A tyrosine set between a proline and a glutamate marks one surface loop of the target, the divalent-cation tolerance protein CutA from an unclassified member of the Methanosarcinaceae. Every structure and outcome here comes from computer prediction, and none has been tested experimentally.

Target sequence: MTNDSNTNYIFIYTTFPTKKSAKKTAQKLIEKKEIVSANIRKHTAIYTYAGKLHDEKEYGCIFKTREDKWKSVEAYVLKKHPYETPVLIKINIDESNSGFQNWVDENLTIIFNQ

Starting binder, 76 residues: GEEDESLAALDDDDREDVIGEMISEVIDKTAGPKAKRIEQEYRPPLRRIARAARNMTRAEIRALLDPVIRIILQLQ

Predicted structure:
């Protein structure tokens, strides 16, 4: 659990093979209050497979959230991701403006069912 | 419907998106518990096959991919 002296805001980076899988995962994480937003961008991935260079299209995702959500986001993405061993990287944000921090905190607040 | 249409008229970006979705759908139907491994390891050659078949209908491309995936499973 974060406190004021140790609150860390993070990006979580991952990639998906299809736009549909990227959007579905992002939408569910937002609905569950695990992230506040996702930037999704189609990109070219260049890599070696079976001794050959490949040029494949993928969808890169930056999820914006707090560090205390890392474990639950990781668990959800690993469960739902189309790949058996997807890339999933936590990126700590050293500094951010207060407007961003307030927006993250407000949108990760638990909604009461009263 | 769309299943009777080929990929040939799509621009390159739209064609790649459609191919990607078709591959994922056929893997989900065919590979059972190995679907995630097949998706991650064999997506590139499956995509190359689908690109080569861009003049076939979508239904025909799905029918082509299915036995290829079954052969891959037998080789595991």
């Amino acid at each position: 659990m974060t406190n004021d002296s140790n609150t860390n805001y993070i990006f979580i980076y991952t990639t998906f093979p299809t736009k549909k899988s990227a959007k579905k995962t992002a939408q569910k994480l937002i609905e569950k209050k695990e992230i506040v937003s996702a930037n999704i961008r189609k990109h070219t991935a260049i890599y070696t497979y079976a001794g050959k260079l490949h040029d494949e299209k993928e969808y890169g995702c930056i999820f914006k959230t707090r560090e205390d959500k890392w474990k639950s986001v990781e668990a959800y993405v690993l469960k739902k991701h189309p790949y058996e061993t997807p890339v999933l990287i936590k990126i700590n944000i050293d500094e951010s403006n207060s407007g961003f921090q307030n927006w993250v905190d407000e949108n990760l607040t638990i909604i009461f069912n009263q | 419907g769309e299943e009777d249409e080929s990929l040939a008229a799509l621009d390159d970006d739209d064609r790649e998106d459609v191919i990607g979705e078709m591959i994922s759908e056929v893997i989900d139907k065919t590979a059972g518990p190995k679907a995630k491994r097949i998706e991650q390891e064999y997506r590139p050659p499956l995509r190359r096959i689908a690109r080569a078949a861009r003049n076939m209908t979508r239904a025909e491309i799905r029918a082509l991919l299915d036995p290829v995936i079954r052969i891959i499973l037998q080789l595991q």

The binder's second helix runs past that tyrosine, target Tyr83, and on toward target Glu56, while its first helix meets target Thr18 and Lys42. Swaps are always in the binder, and each mutant is compared with the parent, the best design so far.

## Mutant 1

The swaps are p.Ala9Glu, p.Lys36Arg and p.Arg54Pro. Only Lys36, in the second helix, has steady contacts: it hydrogen-bonds to the backbone of target Lys79 and His81 and lies against Pro82, Tyr83 and Glu84. Can we order this mutant without worrying about losing binding?

Prediction: Yes, binding should hold steady, and the parent stays. Arg36 adds a bond to target Leu78's backbone, but binder Glu21 loses its bond to target Lys20's backbone, perhaps offsetting the gain.

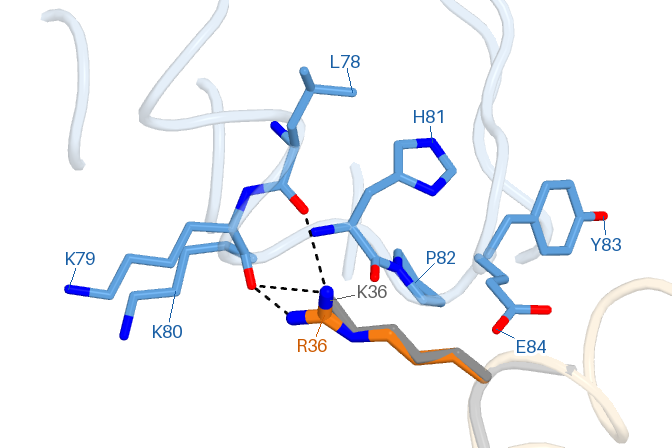
The p.Lys36Arg swap beside target Leu78 to Glu84, with the old side chain gray, the new one orange and target residues blue. These views use one predicted model apiece and draw its polar contacts as dashes; a bond that most other predictions lack is treated as absent in the text.

## Mutant 2

Here p.Lys36Arg comes with p.Gly20Ala, in the first helix, where glycine only grazes target Thr18. Is this a downgrade from the parent?

Prediction: No, an upgrade, and both swaps carry forward. Arg36 bonds to the backbone of target Leu78, His81 and Tyr83, and Ala20 brushes target Pro17 and Thr18, though binder Arg37 loses its salt bridge to target Glu84. Alanine may steady the helix, but its contribution is not isolated.

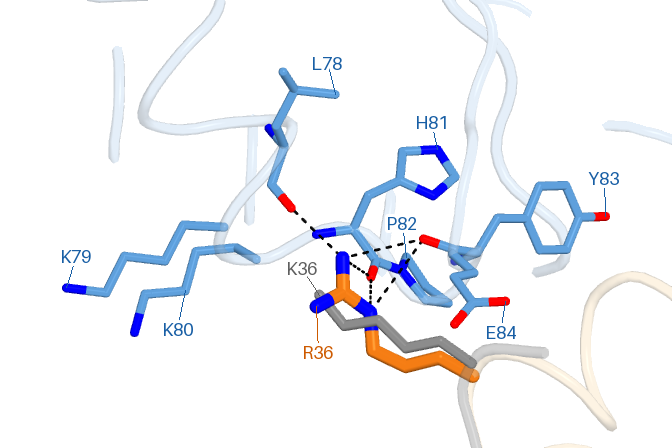
The p.Lys36Arg swap near target Leu78, His81 and Tyr83.

## Mutant 3

Next come p.Asp17Asn, p.Arg37Met and p.Glu41Arg. Asp17, in the first helix, forms salt bridges with target Lys19 and Lys42 and a hydrogen bond with Tyr59. Arg37 and Glu41 just skim target Glu84 and Tyr49, respectively. What is the binding verdict?

Prediction: Unfavorable, with weaker binding and no reliable placement on the target. Asparagine keeps aspartate's shape but lacks the charge that pairs with lysines, a plausible cause among these swaps.

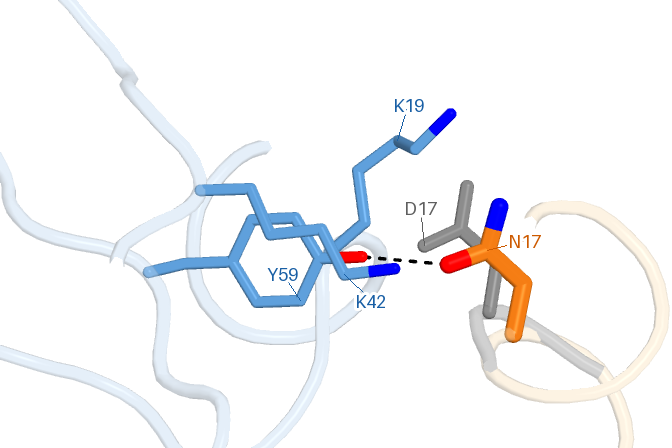
The p.Asp17Asn swap near target Lys19, Lys42 and Tyr59.

## Mutant 4

This mutant combines p.Ala9Asp, p.Ala20Gly and p.Glu39Phe. Ala9 has no lasting contact, Ala20 brushes target Pro17 and Thr18, and Glu39, in the second helix, rests on target Pro82 and Tyr83. How would the interaction change?

Prediction: It would weaken greatly, leaving the binder's position uncertain. Glycine may loosen the first helix, but the starting design tolerated it, so the cause is unclear.

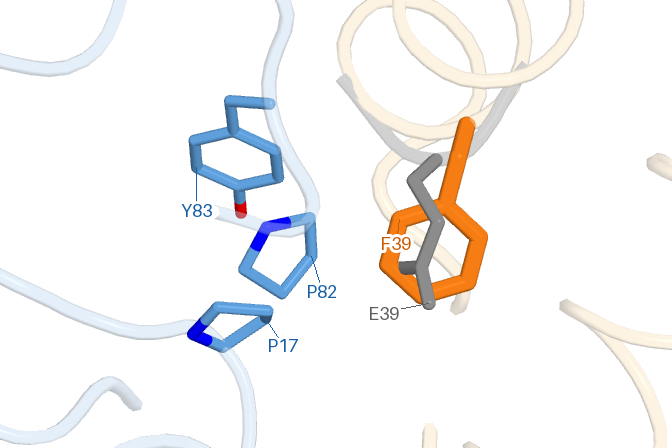
The p.Glu39Phe swap near target Pro17, Pro82 and Tyr83.

## Mutant 5

The swaps are p.Asp12Glu, p.Glu16Asp and p.Glu25Asp in the first helix, plus p.Thr57Pro in a loop. Only Glu16 reaches the target, lightly, at Lys42 and Lys57. Do they hurt binding?

Prediction: No, they help, and this becomes the parent. Asp16 also grazes target Tyr59, and binder Arg37 regains its bridge to target Glu84. These small contact changes do not clearly explain the improvement.

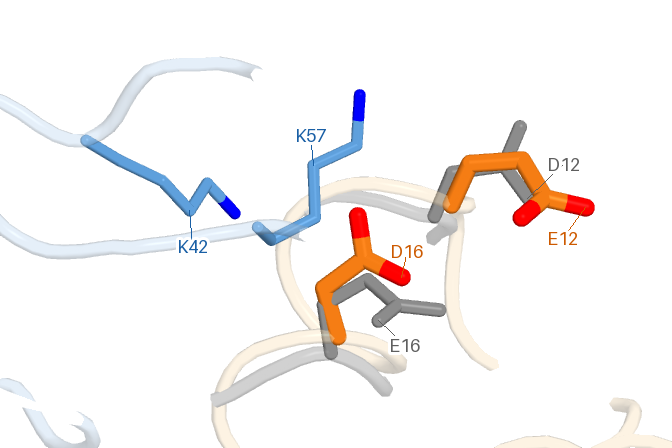
The p.Glu16Asp and p.Asp12Glu swaps, with target Lys42 and Lys57.

## Mutant 6

Consider p.Glu21Pro, p.Arg36Met and p.Arg43Lys. Glu21 lies against target Thr18 and Lys20, bonding to the latter's backbone. Arg36 bonds to the backbone of target Leu78, Lys79 and His81, and Arg43 leans on target Pro17. Could these swaps tighten the hold?

Prediction: No, a far looser hold, with no dependable binding arrangement. Methionine's side chain cannot donate hydrogen bonds to backbone oxygens, and proline may disrupt the first helix.

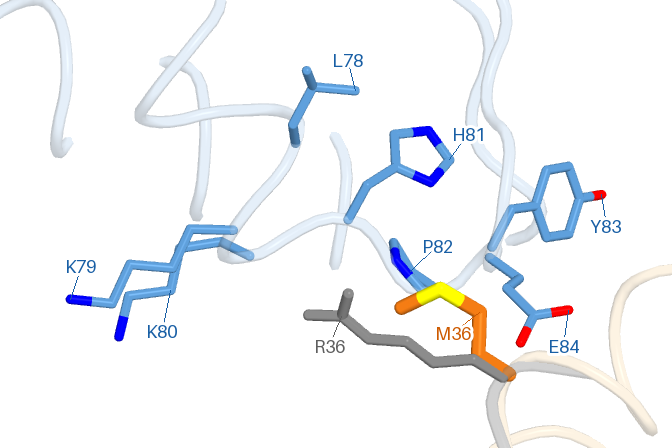
The p.Arg36Met swap laid onto the parent's pose, beside target Leu78 to Glu84.

## Mutant 7

Now p.Ala20Tyr replaces a small residue resting on target Thr18, and p.Arg36Ile replaces the arginine bonded to the target backbone around His81. Can we order this pair without risking binding?

Prediction: No, binding likely drops sharply, and the binder cannot be placed with confidence. Isoleucine, like methionine, offers no side-chain donor, and tyrosine may be too bulky for position 20.

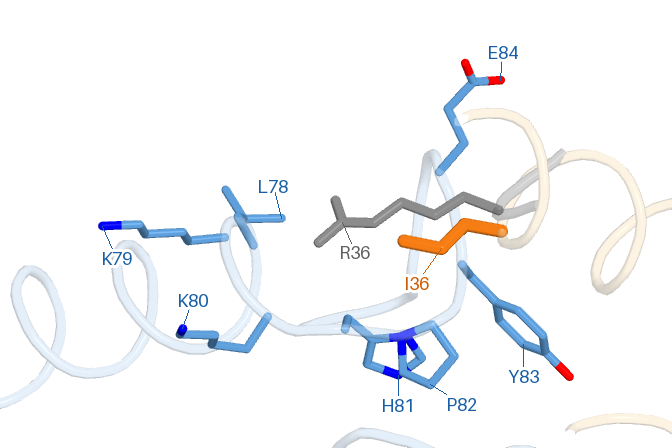
The p.Arg36Ile swap laid onto the parent's pose, near target Leu78, Lys79 and His81.

## Mutant 8

This mutant carries p.Ser24Gln, p.Glu39Phe and p.Pro45Glu. Ser24, in the first helix, grazes target Thr18. In the second, Glu39 rests on target Tyr83 and Pro45 has no steady partner. Should we count it as a downgrade?

Prediction: No, an upgrade, and all three swaps are kept. Gln24 hydrogen-bonds to target Thr18 and reaches Pro82, Phe39 nestles against target Pro17, Pro82 and Tyr83, and Glu45 forms a salt bridge with target Lys52. Binder Gln40 trades a bond to target Thr85 for one to Tyr49, while binder Arg37 loses its bridge again.

An aromatic ring plausibly suits this patch of prolines and tyrosine. Yet Phe39 also appears in mutant 4, so the accompanying residues evidently matter.

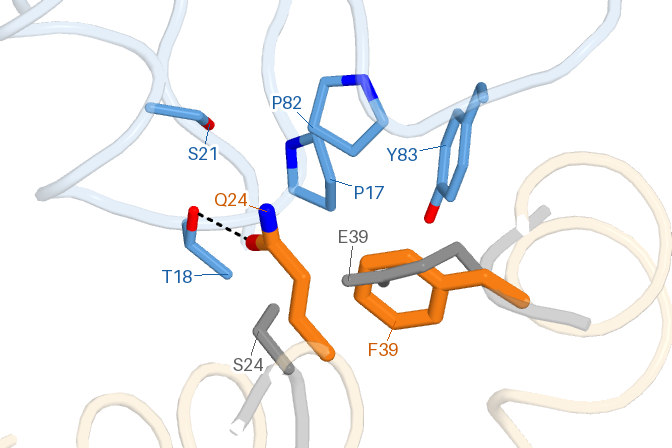
The p.Glu39Phe and p.Ser24Gln swaps near target Pro17, Thr18, Pro82 and Tyr83.

## Mutant 9

The swaps are p.Asp13Gln, p.Asp17Trp, p.Arg43Gln and p.Arg47Lys. Both aspartates pair with target Lys42, and both arginines with target Glu56. Arg43 now also bonds to target Tyr83 and the backbone of Pro17 and Lys57. What is the verdict on binding?

Prediction: Unfavorable, with much weaker binding and no convincing complex. Removing complementary charges from both helices probably undoes their anchoring.

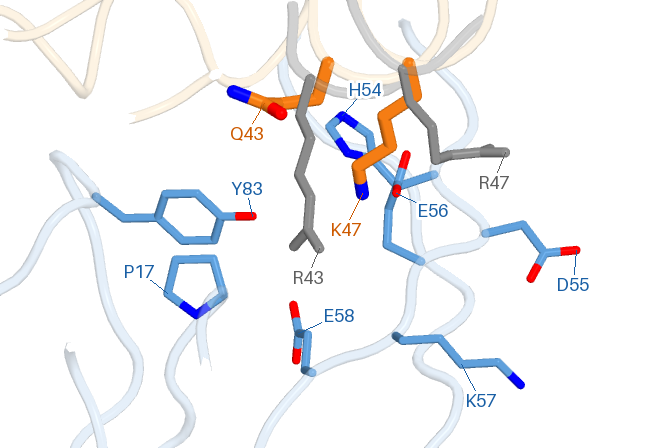
The p.Arg43Gln and p.Arg47Lys swaps laid onto the parent's pose, near target Pro17, Glu56 and Tyr83.

## Mutant 10

Both p.Glu41Gly and p.Arg43Ser sit in the second helix. Glu41 lies against target Tyr49, Ala50 and Lys52, while Arg43 links target Pro17, Glu56, Lys57 and Tyr83. How would they alter the interaction?

Prediction: They would weaken it severely, and no trustworthy pose emerges. Serine is probably too short to span arginine's partners, and glycine gives up packing and may destabilize the helix.

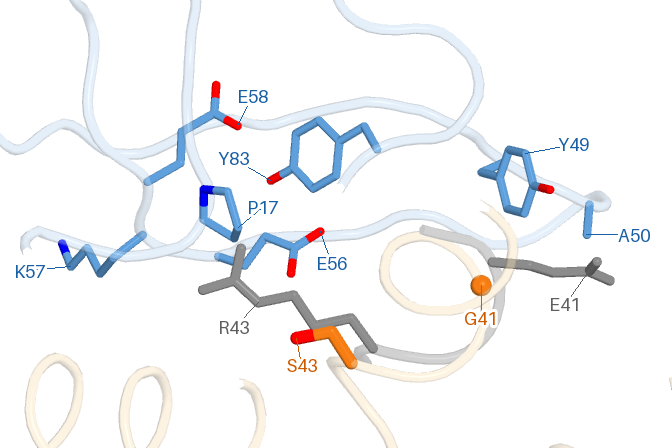
The p.Arg43Ser and p.Glu41Gly swaps near target Tyr49, Glu56 and Tyr83.

## Mutant 11

Take p.Asp16Phe, p.Tyr42Ile, p.Glu45Ala and p.Arg47Phe. Asp16 touches target Lys57, Tyr42 and Glu45 meet target Lys52, and Arg47 pairs with target Glu56 and bonds to Asp55's backbone. Does this set hurt binding?

Prediction: Yes, badly, and the binder's placement becomes unreliable. Nonpolar side chains cannot form salt bridges, so they probably suit this charged surface poorly.

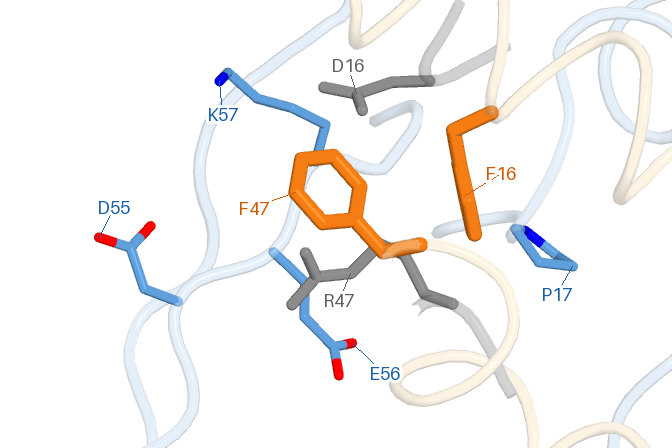
The p.Arg47Phe and p.Asp16Phe swaps near target Asp55, Glu56 and Lys57.

## Mutant 12

Here p.Asp17Gln changes the partner of target Lys19, Lys42 and Tyr59, while p.Pro44Arg changes a second-helix residue resting on target His54. Could the pair grip more tightly?

Prediction: No, the grip is far looser, with no well-defined pose. A neutral amide at position 17 again accompanies a loss, suggesting that charge matters, though Arg44 could also be crowding the interface.

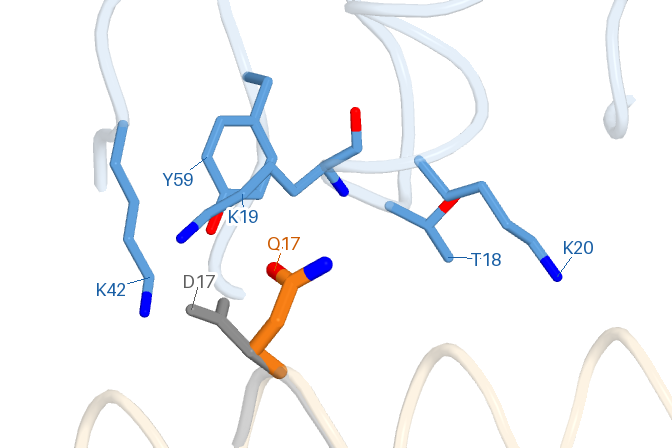
The p.Asp17Gln swap laid onto the parent's pose, near target Lys19, Lys42 and Tyr59.

## Mutant 13

With p.Asp17Tyr and p.Glu41Tyr, rings replace the acid paired with target Lys19 and Lys42 and the acid lying on target Tyr49, Ala50 and Lys52. Is this safe to order without losing binding?

Prediction: No, binding likely falls steeply, and the complex is left in doubt. Tyrosine adds bulk and removes negative charge beside target lysines, which could be costly at either position.

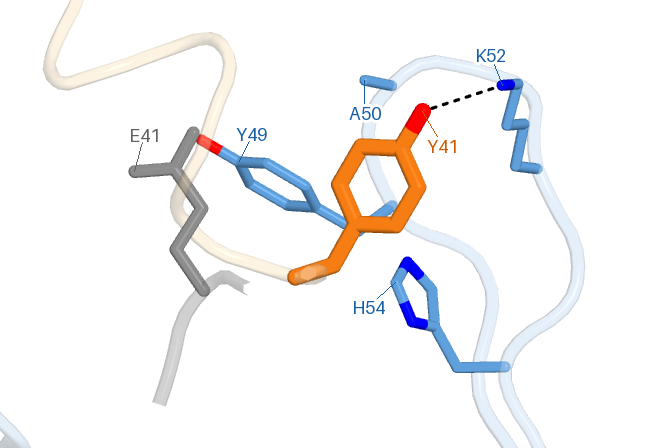
The p.Glu41Tyr swap near target Tyr49, Ala50, Lys52 and His54.

## Mutant 14

The swaps are p.Asp25Phe, at a position without steady target contact, and p.Glu45Asn, at the salt bridge to target Lys52. Would this be a step down from the parent?

Prediction: Yes, a large downgrade, with no credible docking. The lost bridge may contribute, but earlier parents managed without it, so the contacts explain this only partly.

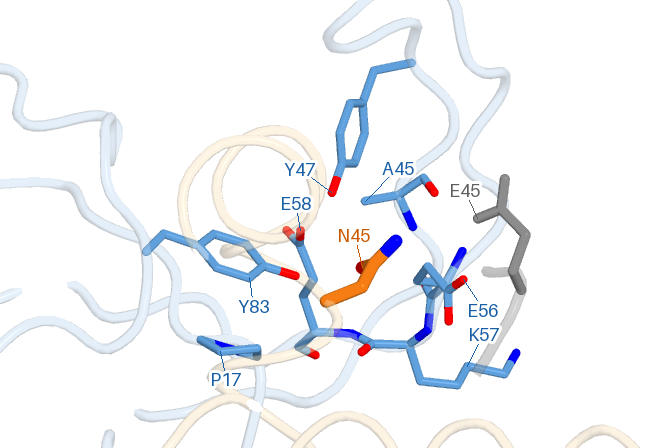
The p.Glu45Asn swap laid onto the parent's pose, with target residues including Tyr47, Glu56 and Tyr83.

## Mutant 15

This mutant combines p.Arg36Lys, p.Phe39Lys and p.Arg51Glu. Arg36 bonds to the target backbone around His81, Phe39 covers target Pro17, Pro82 and Tyr83, and Arg51 now has no lasting contact. What is the binding verdict here?

Prediction: Unfavorable, with weaker binding. Lys36 keeps arginine's partners, while Lys39 bonds to target Pro82's backbone but leaves Pro17. Binder Asp17 loses its salt bridges and meets target Thr18 and Lys19's backbone instead, as binder Asp14 pairs with Lys19. Losing the ring may let the first helix slip.

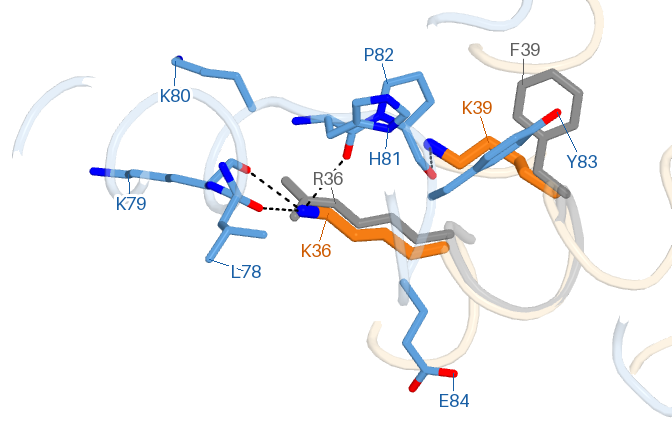
The p.Arg36Lys and p.Phe39Lys swaps near target His81, Pro82 and Tyr83.

## Mutant 16

Consider p.Arg48Ala and p.Arg51Glu in the second helix, with p.Asn55Asp in the following loop. None of the old residues steadily touches the target in this parent. How would the interaction respond?

Prediction: It would strengthen, and the swaps are kept. The new residues make no steady contacts either. Binder Asp17 settles against target Tyr59 but loses its bridge to Lys19, and binder Glu41 gains a backbone hydrogen bond with target Lys52 as packing there recedes. A more negative binder may suit this lysine-rich site, though that is only an inference.

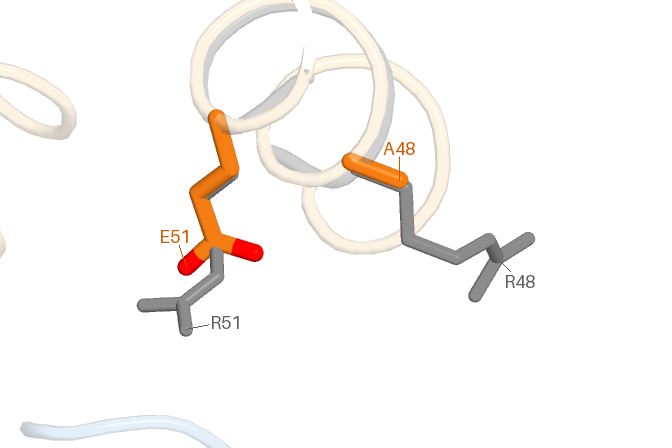
The p.Arg48Ala and p.Arg51Glu swaps, with no target residue near enough to draw.

## The resulting design

Mutant 16 is the best overall, carrying the swaps of mutants 2, 5, 8 and 16. Its interface is modelled with confidence, and its predicted binding is far better than the start's.

Final sequence: GEEDESLAALDEDDRDDVIAEMIQDVIDKTAGPKARRIFQEYRPELRAIAEAARDMPRAEIRALLDPVIRIILQLQ

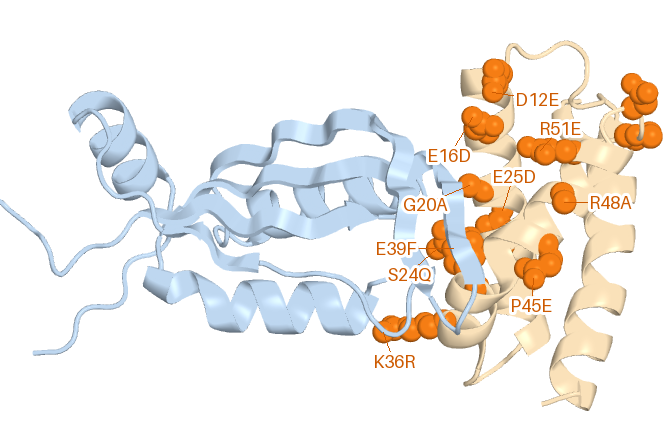
The final complex, with the target pale blue, the binder pale orange and side chains changed from the start as orange spheres.

## What this target wants

Around target Tyr83, the predictions favor a long, positive hydrogen-bond donor at binder position 36, an aromatic ring at 39, and glutamines at 24 and 40 that both pack and bond. They also favor complementary charges: Asp13 and Asp17 for target Lys42, Arg43 and Arg47 for target Glu56, and Glu45 for target Lys52. Binder Glu21, Glu41 and Pro44 add packing.

The predictions argue against neutralizing position 17, making 36 nonpolar, shortening Arg43, or putting bulky rings at 20 or in place of charged contacts. Because every mutant carries several swaps, these preferences describe combinations and do not establish any single residue's effect.